Mutating an antibody against SoxR

The target is the HTH merR-type domain of the Escherichia coli redox-sensitive transcriptional activator SoxR.

Target sequence: LLTPGEVAKRSGVAVSALHFYESKGLITSIRNSGNQRRYKRDVLRYVAIIKIAQRIGIPLATIGEAFGV

Starting antibody Fv, with heavy (HC) and light (LC) chains each numbered sequentially: VH: EVQLVQSGAEVKKPGSSVKVSCKASGYTFTSYAVHWVRQAPGQGLEWIGEIIILIGTTNYNQKFKDRATLTVDKSTSTAYMELSSLRSEDTAVYYCARGPVYGRRIIPEFIWGQGTLVTVSS VL: DIQMTQSPSSVSASVGDRVTITCKASQGIDDNLAWYQQKPGKSPKLLIYAANNLASGVPSRFSDSGSGTDFTLTISSLQPEDFATYFCQQYLDLTWTFGGGTKVEIK

The two are predicted to dock like this:
């Protein structure tokens, strides 16, 4: 499992962006025994997709539709 | 319901190219990746690459990077795999397959095409 | 790349036997593992996804145990229709990789 900081560093996004994506249902976290967010490694793929989609001008609503949100 | 239907078998000479099509139906084409996998006679499965349709990006197995090209036509919900500079070792059944739903932890059923035999011979 | 080492390469078994097949990933893949059944001339058929979830219509005699790097497919009581080749697959990374396959043959 990865911490929010590890995901942010490897994905090139702020931790606040991860929380925002999660609040929109685009990614999912797991809570550890200390109630801290952890992410499975496949989240790196999903964050990369969202980041590229936003960069090329795909609206967040369209990304959500494609992800089934 | 959900289907991936591939183009027919091909016989090719060494040095030529082949382009295999994969038409999707029964689901939202842009919500998935399409993967390409091949299987030489009597051998295991070998991943060629994927195209992430939403954003148009490709990821290739390093072995095929210089010879394989993955594209899509969104208007016809069709994915294509082109392999150039064919050799006899490229004789295989080529499959397209739908990959997991983006951003979801629930893993969807993987759907595979029926396969396309490409024979490369003299 | 994440390498998948599958064993054995073949099993000779009778109807009713318990068959086990193992896959080992070269690094942790969490639960991003699938198992496929393939019969001659057919495309692979998904049996198990996310390490321990049966695909729709797959009999309960198929099961998986393990997580992380070590995974085992079990067929609890082999049926005539289960004679086929089985593959494991990781899908965590941006690349898919497959085990070498296990052919289950009639004894």

All structures and binding outcomes here are predictions, with no measurements behind them.

Q: HC R104 rests on target G68 and hydrogen-bonds to its backbone, while LC Q27 hydrogen-bonds to target R41. In what direction, if any, would HC R104F + LC Q27E move binding?

A: Downward, by prediction, so the starting antibody remains the working design. The phenylalanine lies against target T28 and Y46, and the glutamate forms a salt bridge with R41. These contacts may not repay the loss of the arginine's hydrogen bond.

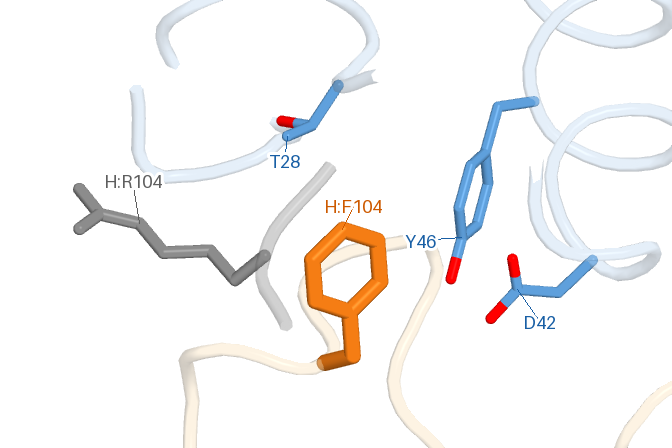
HC R104F, old binder overlaid on the new pose, with the old side chain gray, the new orange, and target T28, D42 and Y46 blue. Dashes in these pictures mark polar contacts in a single prediction; the text counts only contacts that most of the models share.

Q: HC Y102 leans on target F67, and LC L92 on target R41 and D42. Gain, loss or no change from HC Y102S + LC L92V?

A: A large predicted gain, making this the working design. Both smaller residues keep their contacts, and the serine adds a hydrogen bond to target F67's backbone. Elsewhere, LC D93 gains a salt bridge with target R41. Less bulk may let the loops settle closer, though neither mutation can take sole credit.

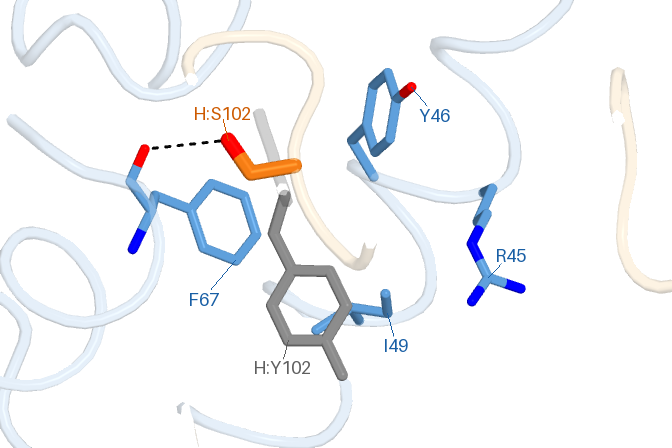
HC Y102S beside target R45, Y46, I49 and F67.

Q: HC L54 sits against target I58 and A66, and LC D93 pairs with target R41. Does HC L54R + LC D93G weaken binding?

A: Yes, predicted binding falls sharply. The antibody cannot be placed reliably, so its new contacts are unknown. Putting a charge on a nonpolar patch is a plausible cause.

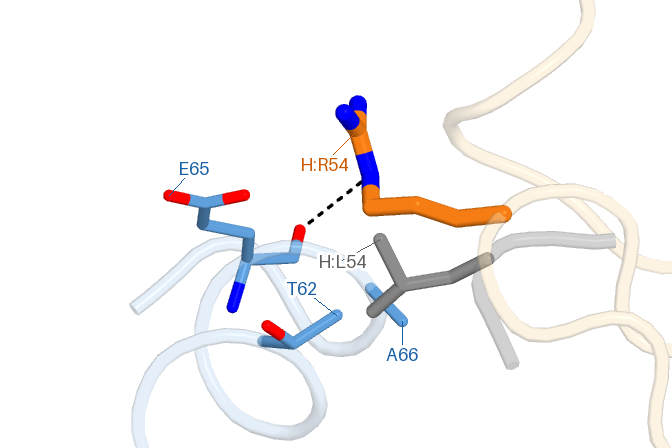
HC L54R near target T62, E65 and A66, old binder overlaid on the new pose.

Q: HC R105 hydrogen-bonds to the backbone of target E65 and A66, and LC D93 pairs with target R41. Which way, if any, would HC R105G + LC D93G move binding?

A: Neither; predicted binding stays about level, and the working design stands. HC G105 holds no steady contact, and LC G93 only grazes target R45. Both old side chains seem dispensable, perhaps because neighbors pick up contacts.

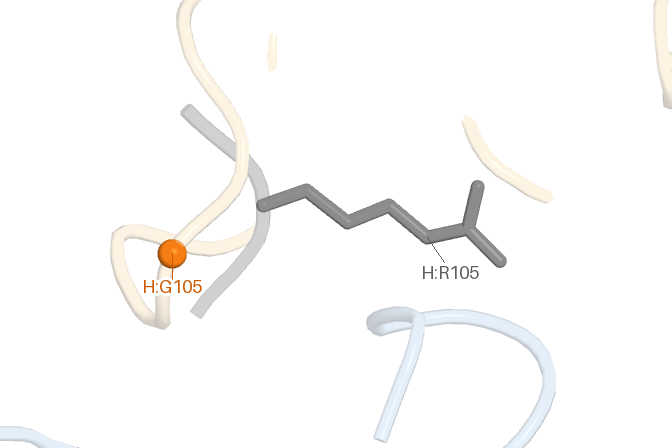
HC R105G, old binder overlaid on the new pose, with no target residue close enough to draw.

Q: HC R105 bonds to the target backbone at E65 and A66, as LC D30 does at R41. Gain, loss or no change from HC R105N + LC D30N?

A: A large predicted loss. HC N105 finds no lasting partner, and LC N30 just brushes target K40. Since removing HC R105 was tolerated before, suspicion falls on the lost negative charge near target K40 and R41.

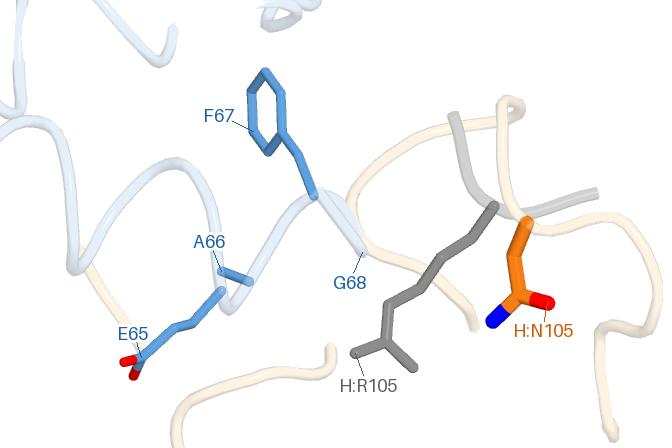
HC R105N beside target E65, A66, F67 and G68.

Q: HC I55 nestles among target I49, I52, A53 and I56, HC G103 grazes target Y46, and HC R105 bonds to the target backbone. Does HC I55L + HC G103I + HC R105Y weaken binding?

A: Yes, in the model it does, and the pose shifts. The leucine moves to target I58, T62 and A66, the isoleucine meets D42 and Y46, and the tyrosine reaches T28, F67 and V69. Leucine may fit the original hydrophobic patch less well, but three simultaneous mutations blur the cause.

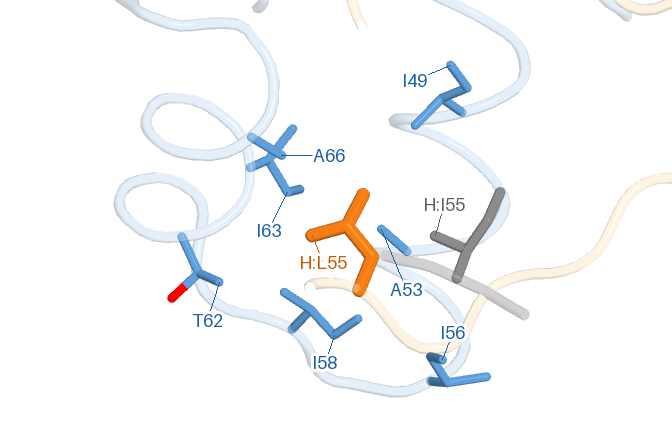
HC I55L among target I49, A53, I56, I58, T62, I63 and A66.

Q: HC S31 touches target A66, while LC L94 hardly reaches target R45. In what direction, if any, would HC S31Y + LC L94E move binding?

A: No clear direction is predicted, so neither is kept. The tyrosine touches target A66 and hydrogen-bonds to E65, but the glutamate forms no salt bridge with R45. Losses elsewhere, including HC L54's contact with target A66, may cancel any benefit.

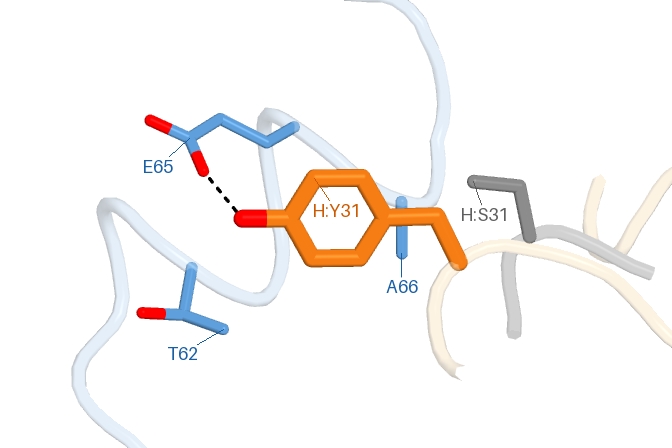
HC S31Y beside target T62, E65 and A66.

Q: HC V101 contacts target I49 and F67, HC R104 target G25 and V69, and LC V92 target R41 and D42. Gain, loss or no change from HC V101A + HC R104K + LC V92Y?

A: A large computed loss. The alanine and lysine only skim the surface, and the tyrosine keeps target R41 but not D42. Thinner packing at all three sites could contribute.

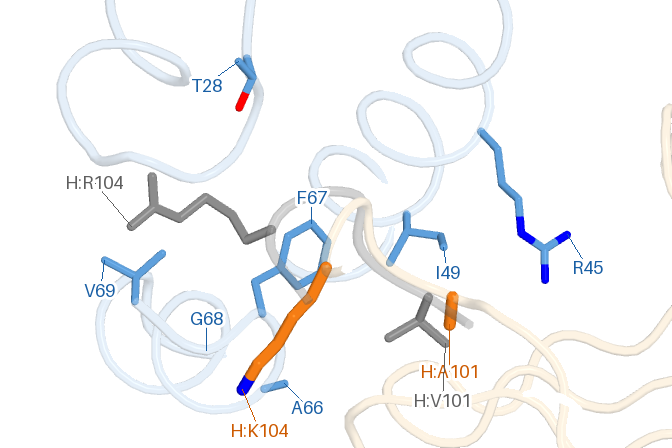
HC V101A + HC R104K with target residues including I49, F67, G68 and V69.

Q: HC G103 lightly touches target Y46, and LC D93 pairs with target R41. Does HC G103I + LC D93S weaken binding?

A: No, predicted binding looks about the same, and the working design is unchanged. The isoleucine settles against target I27, T28 and Y46, while the serine makes no stable contact. Again the salt bridge appears optional, though the added packing may compensate.

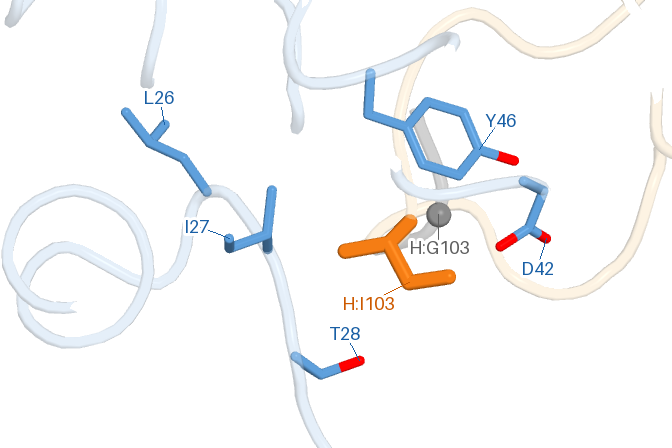
HC G103I beside target L26, I27, T28, D42 and Y46.

Q: HC V101 rests on target I49 and F67, HC S102 bonds to target F67's backbone, and LC D93 pairs with target R41. Which way, if any, would HC V101I + HC S102W + LC D93G move binding?

A: Steeply downward, by prediction. The isoleucine keeps valine's partners, and the glycine's backbone bonds to target R45. The tryptophan touches target F67 without the hydrogen bond. Bulk at HC 102 is the likeliest problem, consistent with the earlier gain when serine replaced tyrosine.

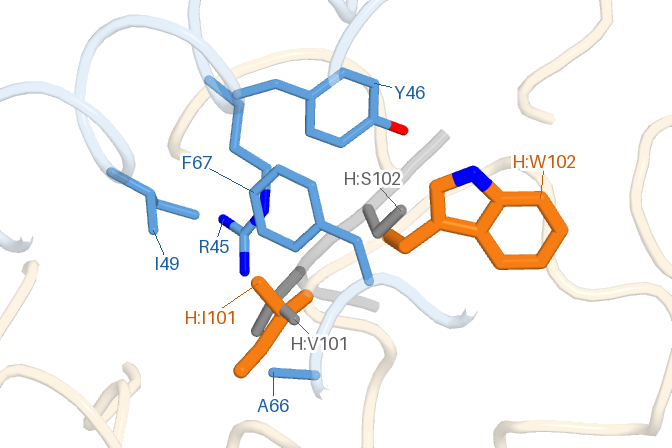
HC V101I + HC S102W beside target R45, Y46, I49, A66 and F67.

Q: HC A33 and HC G103 graze target R45 and Y46 respectively, and LC Q27 hydrogen-bonds to target R41. Gain, loss or no change from HC A33D + HC G103Y + LC Q27N?

A: A slight predicted gain, and all three join the working design. The aspartate forms a salt bridge with target R45, the tyrosine's backbone bonds to Y46, and the asparagine nearly lets go of R41. HC R104 now pairs with target D42, though close to the like-charged K40. The new salt bridges may narrowly outweigh these costs.

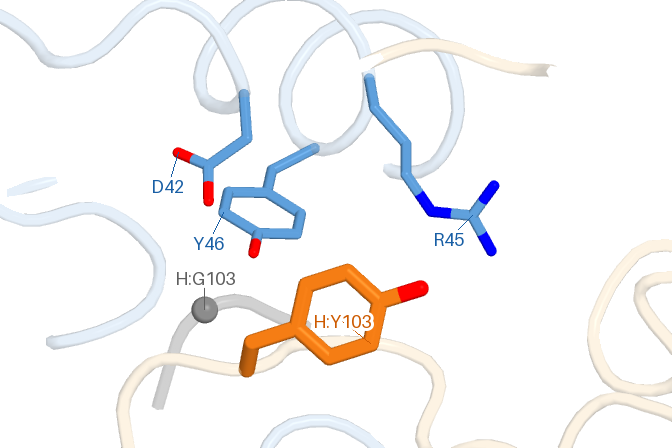
HC G103Y beside target D42, R45 and Y46.

Q: HC V101 lies against target I49 and F67, and LC D31 both packs and pairs with target K40. Does HC V101A + LC D31E weaken binding?

A: Yes, greatly in the model, and the pose shifts. The alanine loses steady contact, while the glutamate retains the salt bridge. Both designs containing HC V101A fare badly, suggesting that valine anchors the loop, although it is never mutated alone.

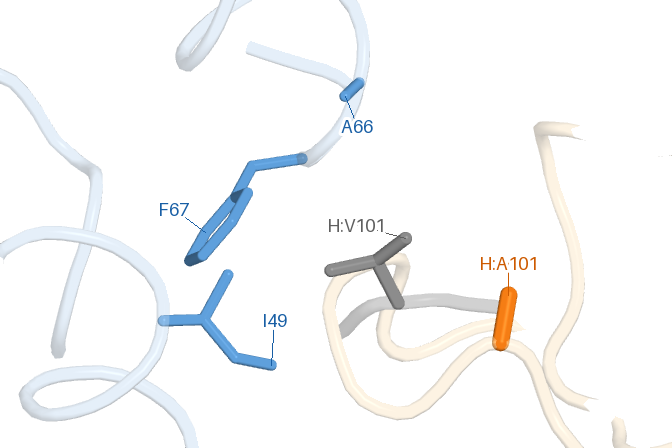
HC V101A beside target I49, A66 and F67.

Q: HC S31 touches target A66, and HC T57 scarcely reaches target I52. In what direction, if any, would HC S31N + HC T57V move binding?

A: Slightly upward, by prediction, so both enter the working design. The asparagine stays on target A66, and the valine now packs against I52. Trading threonine's hydroxyl for a methyl probably suits that nonpolar neighbor.

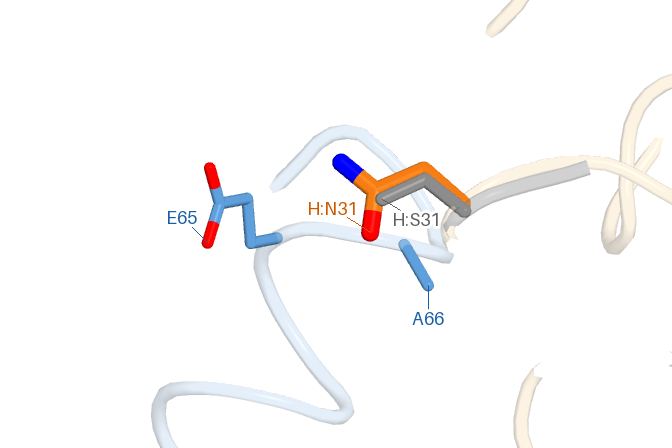
HC S31N beside target E65 and A66.

Q: HC L54 contacts target I58 and A66, and LC D31 forms a salt bridge with target K40. Gain, loss or no change from HC L54V + LC D31N?

A: A predicted loss, so neither is kept. The valine trades target I58 for I63, and the asparagine offers K40 only a hydrogen bond. Shorter reach, lost charge or both may be responsible.

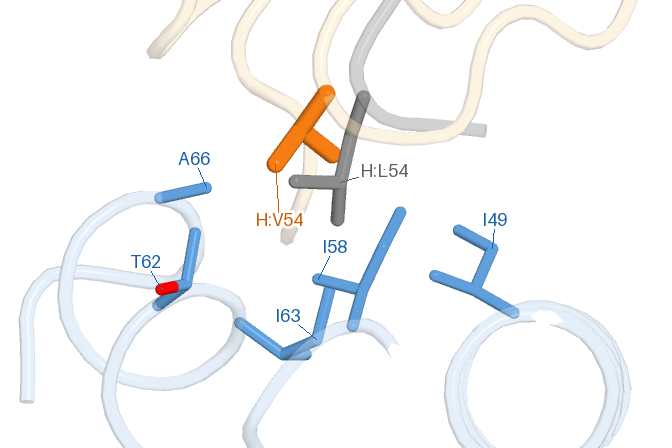
HC L54V among target I49, I58, T62, I63 and A66.

The best design carries HC S31N + HC A33D + HC T57V + HC Y102S + HC G103Y + LC Q27N + LC L92V. It has a confidently modelled interface and is predicted to bind far better than the start.

Final sequence: VH: EVQLVQSGAEVKKPGSSVKVSCKASGYTFTNYDVHWVRQAPGQGLEWIGEIIILIGVTNYNQKFKDRATLTVDKSTSTAYMELSSLRSEDTAVYYCARGPVSYRRIIPEFIWGQGTLVTVSS VL: DIQMTQSPSSVSASVGDRVTITCKASNGIDDNLAWYQQKPGKSPKLLIYAANNLASGVPSRFSDSGSGTDFTLTISSLQPEDFATYFCQQYVDLTWTFGGGTKVEIK

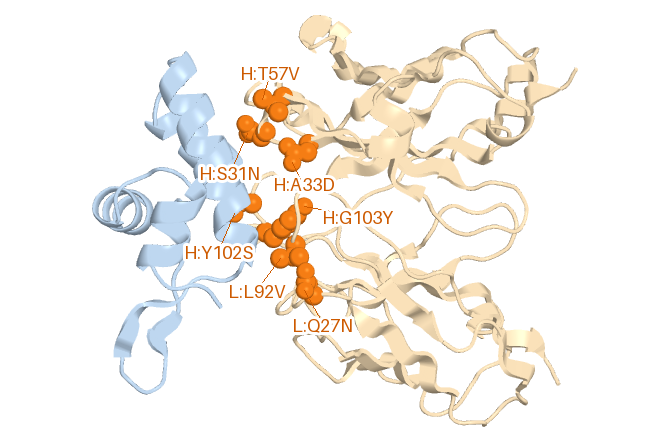
The final complex, with SoxR pale blue, the antibody pale orange and mutated side chains as orange spheres.

Against SoxR, the predictions favor a hydrophobic core flanked by acidic residues. Branched nonpolar side chains at HC 52, 54, 55, 57 and 101 cover target I49, I52, A53, I58, A66 and F67. HC D33 and HC E50 pair with target R45, while LC D30 and LC D31 face target K40 and R41. The largest gain comes with two compact residues together, serine at HC 102 and valine at LC 92.

The predictions argue against charging or shortening HC L54, shrinking HC V101, putting a large aromatic at HC 102, replacing HC I55 or HC R104, and neutralizing LC D30 or LC D31. Each warning is inferred from combined mutations. HC 31, HC 103 and LC 93 look more forgiving.